Designing a nanobody against a DUF2007 domain-containing protein

The target is a DUF2007 domain-containing protein from Bacteroidota.

Target sequence: MTDYIKIFEGNFITVQLIKSRLEEIGINPVIKDENESGRLSGFAGARLPEVFVHKSEEEKARPIIESIQNETEA

Starting nanobody, numbered sequentially along the chain: EVQLLESGGGEVQPGGSLRLSCAASGSTVSRHLMSWYRQAPGKQREWVSTILRSGSIVYAESVKGRFTISRDNAKNTLYLQMSSLRAEDTAVYYCARLDLSSYYYYDYEGYWGQGTLVTVKP

The predicted pose of the binder on its target:
């Protein structure tokens, strides 16, 4: 946690796309998704999936995430 | 009214191939995020692959390298080409047009087809 920062929080599909794109450039993000074990039928979970990267990789990762957000928000 | 109709399921031997189709009406597949999901007996529905409006594609790790999502805009049809099939790929496959405002991949929002069964015999 001390060397890792949260750079994105959002829906599952967008998180998977971010993960895939970051891995293509050698970044291995940590995905925190606690809702699977606590998911209720017919209800949204309490927390969105989160993406963390090492601080040293932040500068490379953020433009990728921004590009993906623009693709998925349209 | 948006309707999605899957086809192309069937029985196949391990290592075999199938191509699933999802014919859309009331909606243009190229103007929306389109996905494939699957549900094995007794299990929760699981995400397989998504193609974005831009044409960007993402796969679940379990199918990466074996499955290919594509679309044909002239036929308004989404495809899933499956190869190197395994017993664990046995499931009902659903195509879906989902709203990304939800943060669950078992999302209740959007349009779903009725599914097509794929059985990989042992």
């Amino acid at each position: 946690m001390t060397d890792y920062i949260k750079i994105f929080e959002g829906n599952f599909i967008t998180v998977q796309l971010i993960k895939s794109r970051l891995e293509e450039i050698g970044i291995n993000p940590v995905i925190k998704d606690e809702n699977e074990s606590g998911r209720l039928s017919g209800f949204a979970g309490a927390r969105l999936p989160e993406v963390f990267v090492h601080k040293s990789e932040e500068e490379k990762a953020r433009p990728i995430i921004e590009s993906i957000q623009n693709e998925t928000e349209a | 009214e948006v309707q999605l109709l899957e086809s192309g399921g069937g029985e196949v031997q391990p290592g075999g191939s199938l191509r699933l189709s999802c014919a859309a009406s009331g909606s243009t597949v190229s103007r929306h995020l389109m996905s494939w999901y699957r549900q094995a007996p007794g299990k929760q529905r699981e995400w397989v692959s998504t193609i974005l409006r831009s044409g960007s594609i993402v796969y679940a790790e379990s199918v990466k390298g074996r499955f290919t999502i594509s679309r044909d805009n002239a036929k308004n049809t989404l495809y899933l080409q499956m190869s190197s099939l395994r017993a664990e790929d046995t499931a009902v496959y659903y195509c879906a047009r989902l709203d990304l405002s939800s943060y669950y991949y078992y999302d209740y929002e959007g349009y779903w087809g009725q599914g097509t069964l794929v059985t990989v015999k042992p």

All structures and effects on binding described here come from computer prediction, not laboratory measurement.

How do the binder replacements p.Ser102Asn and p.Tyr105Lys, both in CDR3, change binding? They leave predicted binding about as it is. Position 102 gives up a faint touch with target Asn11, and Lys105 does not take over the tyrosine's packing against target Phe12. Those contacts seem dispensable here, and we keep the starting design.

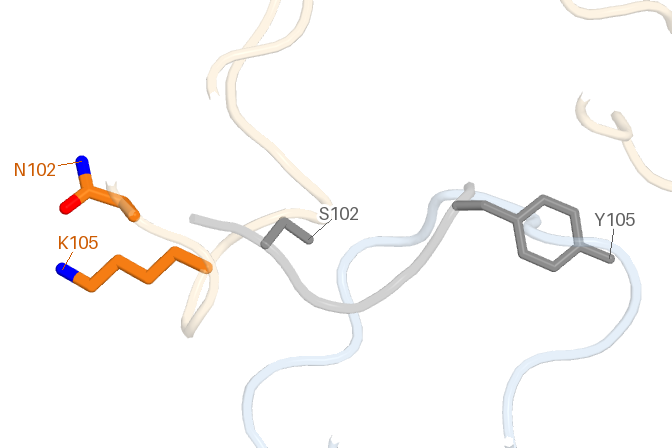
The p.Ser102Asn and p.Tyr105Lys sites, old side chains gray and new ones orange, with no target residue (blue in other close-ups) near enough to draw. Throughout, dashed lines are the polar contacts of just the one model drawn; the text counts only contacts that most of the models share.

Say we put p.Leu52Tyr and p.Ser54Lys into CDR2: gain, loss, or no real change? A predicted gain. Leu52 rested against target Glu71 alone, whereas the larger tyrosine also reaches Ile13, Leu17 and Thr72 and hydrogen-bonds to the target backbone. Lys54 trades serine's side-chain bond to target Glu71 for a backbone one and adds packing on Asn70. The pose shifts, and this mutant becomes the best design so far.

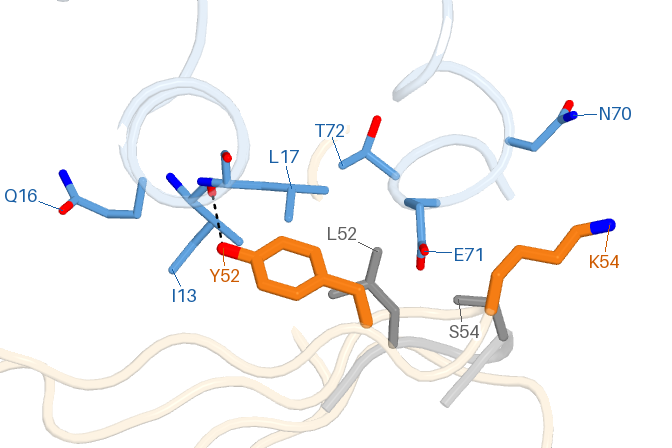
The p.Leu52Tyr and p.Ser54Lys sites with target Ile13, Leu17, Asn70, Glu71 and Thr72.

With p.Lys54Ser and CDR3's p.Tyr103Gly, is binding tightened or loosened? Loosened, by the look of the model. Ser54 bonds to target Glu71 but lacks lysine's packing, and glycine has no ring to lay against target Leu48. The pose moves, and binder Arg53 loses its bonds to target Asn70 and Glu71.

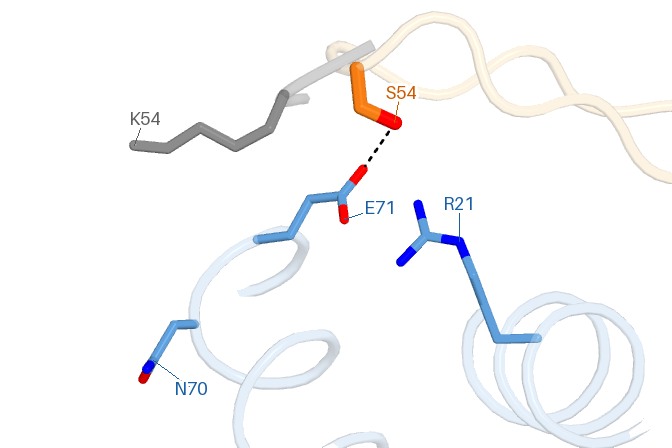
The p.Lys54Ser site with target Arg21, Asn70 and Glu71.

What do p.Tyr52Leu and p.Tyr103Gly do to binding? They erode it in the prediction. Of tyrosine's target partners, Leu52 keeps only Thr72, and Gly103 merely grazes the target where a ring had covered Leu48. Either missing ring could be responsible.

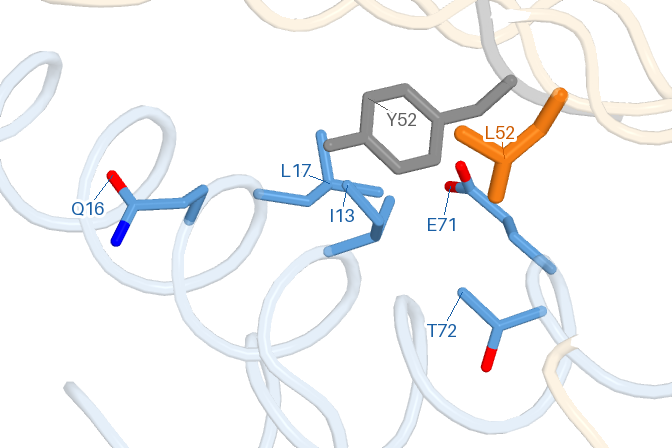
The p.Tyr52Leu site with target Ile13, Leu17, Glu71 and Thr72.

Suppose we make p.Val58His in CDR2 and p.Leu100Gln in CDR3: gain, loss, or neither? A large computed loss. Val58 lay against target Gln16, Leu17 and Ser20, and Leu100 against target Asn11, Ile13 and Thr72. The mutant cannot be placed reliably, so we have no new contacts to interpret.

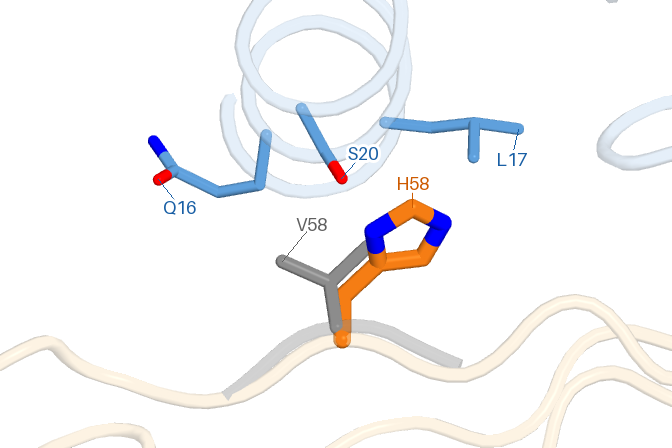
The p.Val58His replacement laid onto the earlier pose, with target Gln16, Leu17 and Ser20.

Do p.Leu100Gln and p.Asp107Ile in CDR3 tighten or loosen binding? They are predicted to tighten it. Gln100 exchanges leucine's packing for a hydrogen bond to the backbone of target Thr72. Position 107 gives up a salt bridge to target Arg39 for hydrophobic contact with Leu40, and the pose shifts. This is now the best design so far, which suggests that histidine was the trouble in the previous mutant.

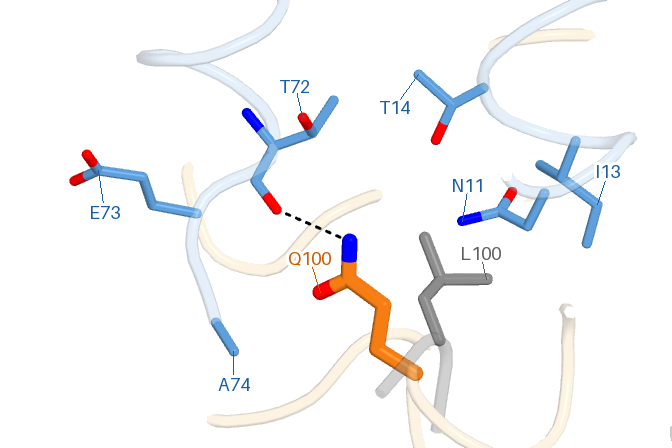
The p.Leu100Gln site with target Asn11, Ile13, Thr14 and Thr72.

How does binding respond to p.Lys54Ser with p.Ile107Glu? It erodes sharply in the model. Ser54 still meets target Glu71 but loses lysine's salt bridge to Glu73 and its bond to the Asn70 backbone. Glu107 hardly reaches target Leu40. Both changes make the binder more negative, which may suit this partly acidic site poorly.

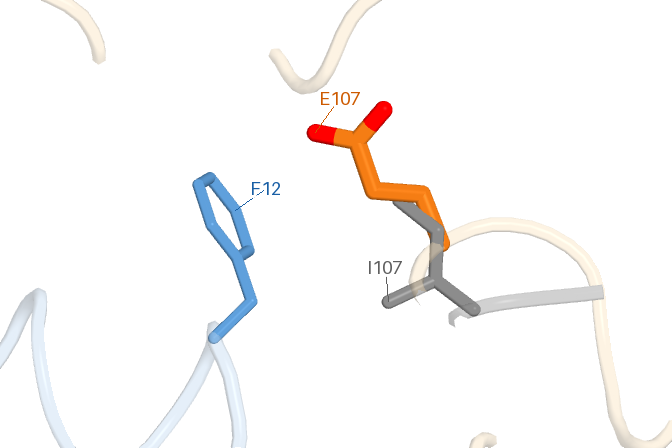
The p.Ile107Glu site with target Phe12.

Say we introduce p.Ser35Arg in CDR1 with p.Ile107Met: gain, loss, or no real change? A large predicted loss, with no dependable pose. Ser35 only brushed target Ile13, so a long, charged arginine may not fit there, though methionine could also upset the packing against target Leu40.

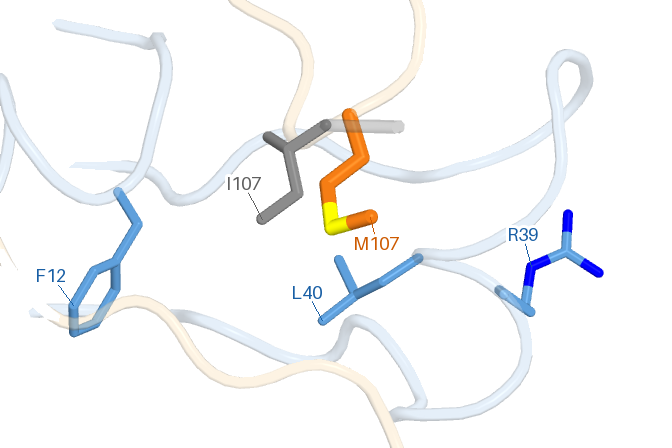
The p.Ile107Met site with target Phe12, Arg39 and Leu40.

With p.Lys54Asn and p.Ser56Asp in CDR2, is binding tighter or looser? Far looser, the prediction says, and the binder's placement is uncertain. Lys54 paired with target Glu73, and Ser56 bonded to target Glu71. Removing a positive charge and adding a negative one beside two glutamates plausibly causes repulsion.

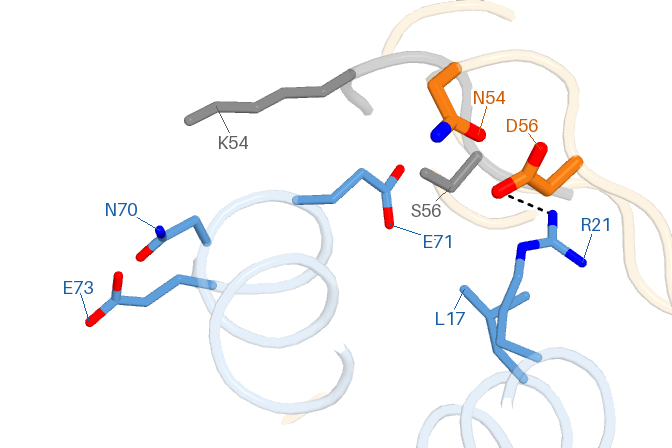
The p.Lys54Asn and p.Ser56Asp sites with target Arg21, Asn70, Glu71 and Glu73.

What effect do p.Val58Met and p.Ile107Leu have? They greatly weaken predicted binding, leaving no trustworthy pose. Valine sat on target Gln16 and Leu17, and isoleucine on target Leu40. Both replacements remain hydrophobic, so shape seems to matter at one site at least.

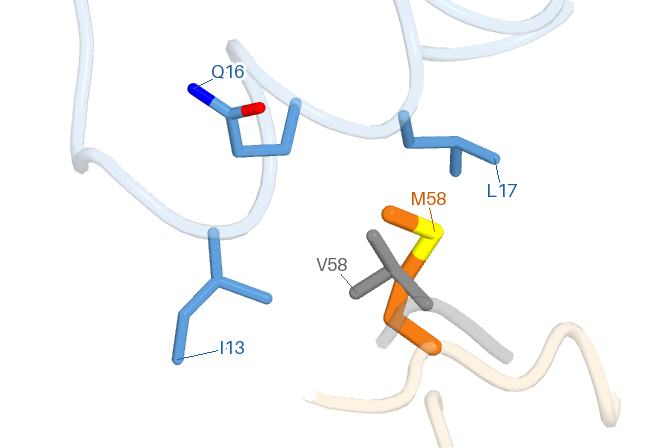
The p.Val58Met site with target Ile13, Gln16 and Leu17.

Suppose we combine p.Val58Ile and p.Ile107Asp: gain, loss, or neither? A large modelled loss, without a reliable pose. Isoleucine adds just one carbon beside target Gln16 and Leu17, which may mean room is tight. But aspartate also removes a hydrophobic partner of target Leu40, so we cannot assign the blame.

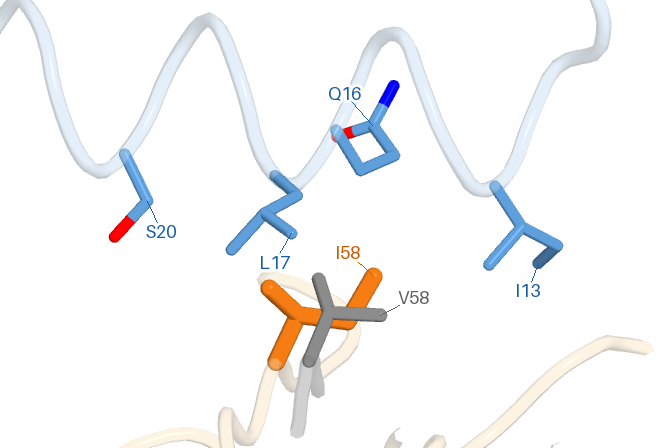
The p.Val58Ile site with target Ile13, Gln16, Leu17 and Ser20.

Do p.Val58Gln and p.Gln100Asn tighten or loosen the hold? They loosen it greatly in the prediction. Position 58 becomes longer and polar against the target helix, and the shorter Asn100 might fall short of target Thr72. With no credible pose, both ideas remain conjecture.

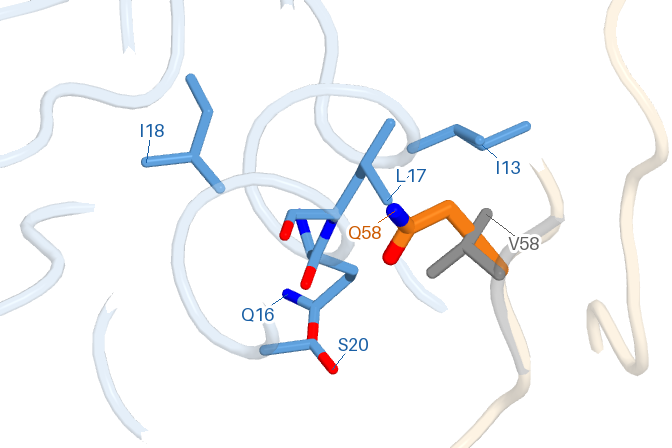
The p.Val58Gln replacement laid onto the earlier pose, with target Gln16, Leu17 and Ser20.

How do p.Ser56Phe and p.Tyr105Arg change binding? They are expected to erode it severely, and the model settles on no pose. Phenylalanine is bulky and cannot make serine's hydrogen bond to target Glu71. Tyr105 only skimmed target Ala44, so position 56 is the likelier cause, though it is not tested alone.

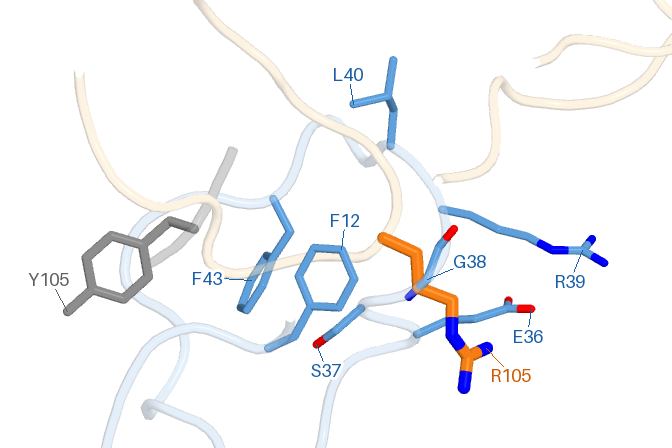
The p.Tyr105Arg replacement laid onto the earlier pose, with target Phe12, Glu36, Arg39 and Phe43.

Say we bring p.Tyr52Leu and p.Tyr103Gly into the present best design: gain, loss, or no real change? A large predicted loss. Leu52 keeps target Thr72 but loses the packing on Ile13 and Leu17 and the hydrogen bonds to Thr14. Tyr103 had come to lie on target Asn11 and Ile13, and glycine retains only a trace of contact with Asn11.

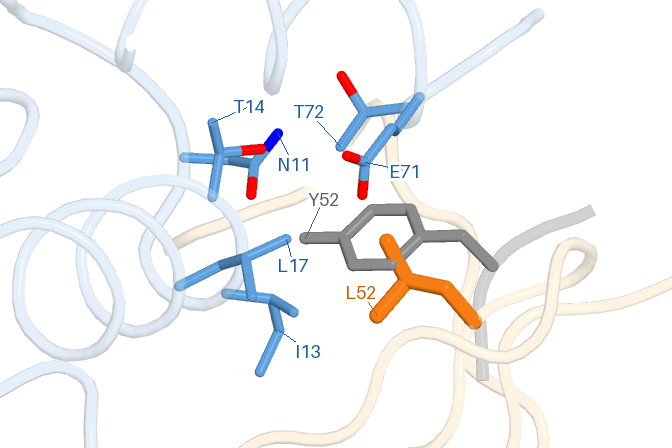
The p.Tyr52Leu site with target Ile13, Thr14, Leu17 and Thr72.

With p.Tyr103Gly and p.Ile107Asp, is binding tightened or loosened? Loosened, going by the model. Gly103 leaves target Asn11 and Ile13, and Asp107 finds no lasting partner in place of target Leu40. The binder's framework also loses bonds to the target stretch from Gly38 to Leu40.

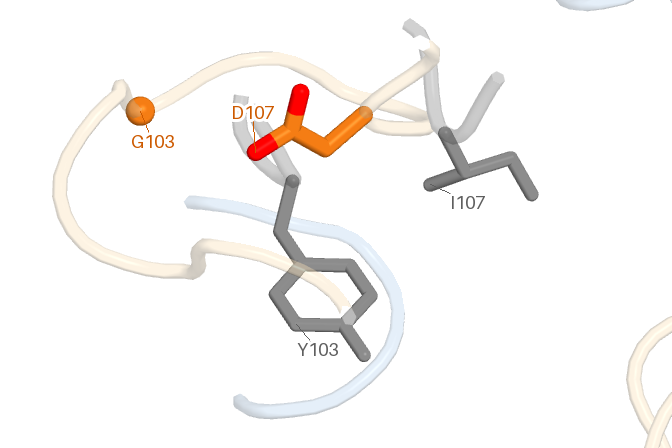
The p.Tyr103Gly and p.Ile107Asp sites, with no target residue near enough to draw.

What do p.Tyr108Glu and p.Gly110Ile in CDR3 do to binding? They boost it in the prediction, giving a new best design so far. Tyr108 only grazed target Ser41, and Gly110 and both new residues lack any steady contact, so local contacts do not explain the gain. It may be indirect: the pose shifts, binder Gln100 bonds to target Asn11, and binder Tyr105 settles on target Phe8 and Gly10, while some framework contacts go.

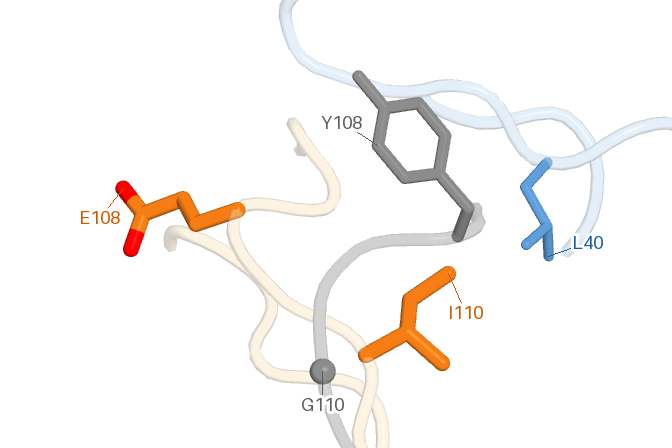
The p.Tyr108Glu and p.Gly110Ile sites with target Leu40.

Suppose we make p.Tyr52Leu and p.Gln100Leu: gain, loss, or neither? A large computed loss. Both leucines still pack against the target, but position 52 loses its hydrogen bonds to target Thr14, and position 100 those to target Asn11, Thr14 and Thr72. Binder Lys54 also loses its salt bridge. Packing alone seems a poor substitute for this polar network.

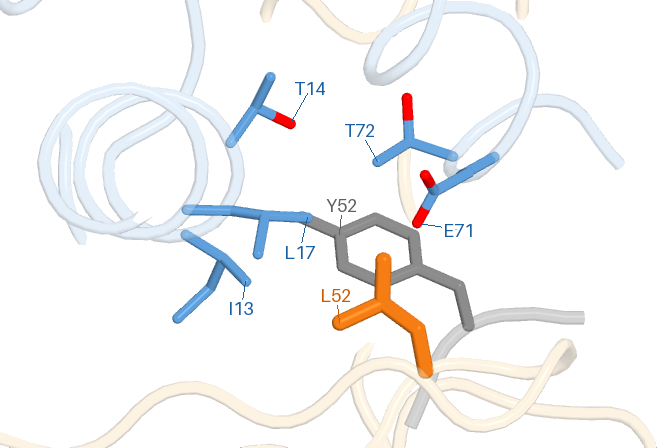
The p.Tyr52Leu site with target Ile13, Thr14, Leu17, Glu71 and Thr72.

The best design overall carries p.Leu52Tyr, p.Ser54Lys, p.Leu100Gln, p.Asp107Ile, p.Tyr108Glu and p.Gly110Ile. Its interface is modelled with confidence, and it is predicted to bind far better than the starting nanobody.

Final sequence: EVQLLESGGGEVQPGGSLRLSCAASGSTVSRHLMSWYRQAPGKQREWVSTIYRKGSIVYAESVKGRFTISRDNAKNTLYLQMSSLRAEDTAVYYCARLDQSSYYYYIEEIYWGQGTLVTVKP

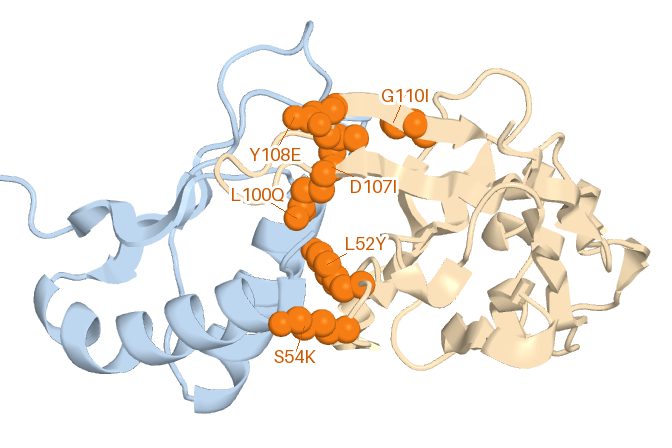
The final complex, target pale blue and binder pale orange, with side chains that differ from the start as orange spheres.

So what does this target want? Replacements came in pairs, so single-position preferences are inferences. In CDR2, the predictions favor tyrosine at 52, whose ring covers target Ile13, Leu17 and Thr72 while it bonds to Thr14. They favor a positive lysine at 54 and a small hydrogen-bonding serine at 56, facing target Glu73 and Glu71, and a compact valine at 58 against target Gln16 and Leu17. Binder Trp47 and Thr50, never varied, add packing around target Ile13.

In CDR3, the predictions favor glutamine at 100, bonding to target Asn11, Thr14 and Thr72, and isoleucine at 107, which ends up against target Asn11. They also favor the binder's Glu108 and Ile110 together, in whose presence its Tyr105 spans target Phe8, Gly10, Thr14 and Thr72. They argue against leucine at 52, losing the charge at 54, acid or bulk at 56, side chains larger than valine at 58, and glycine at 103.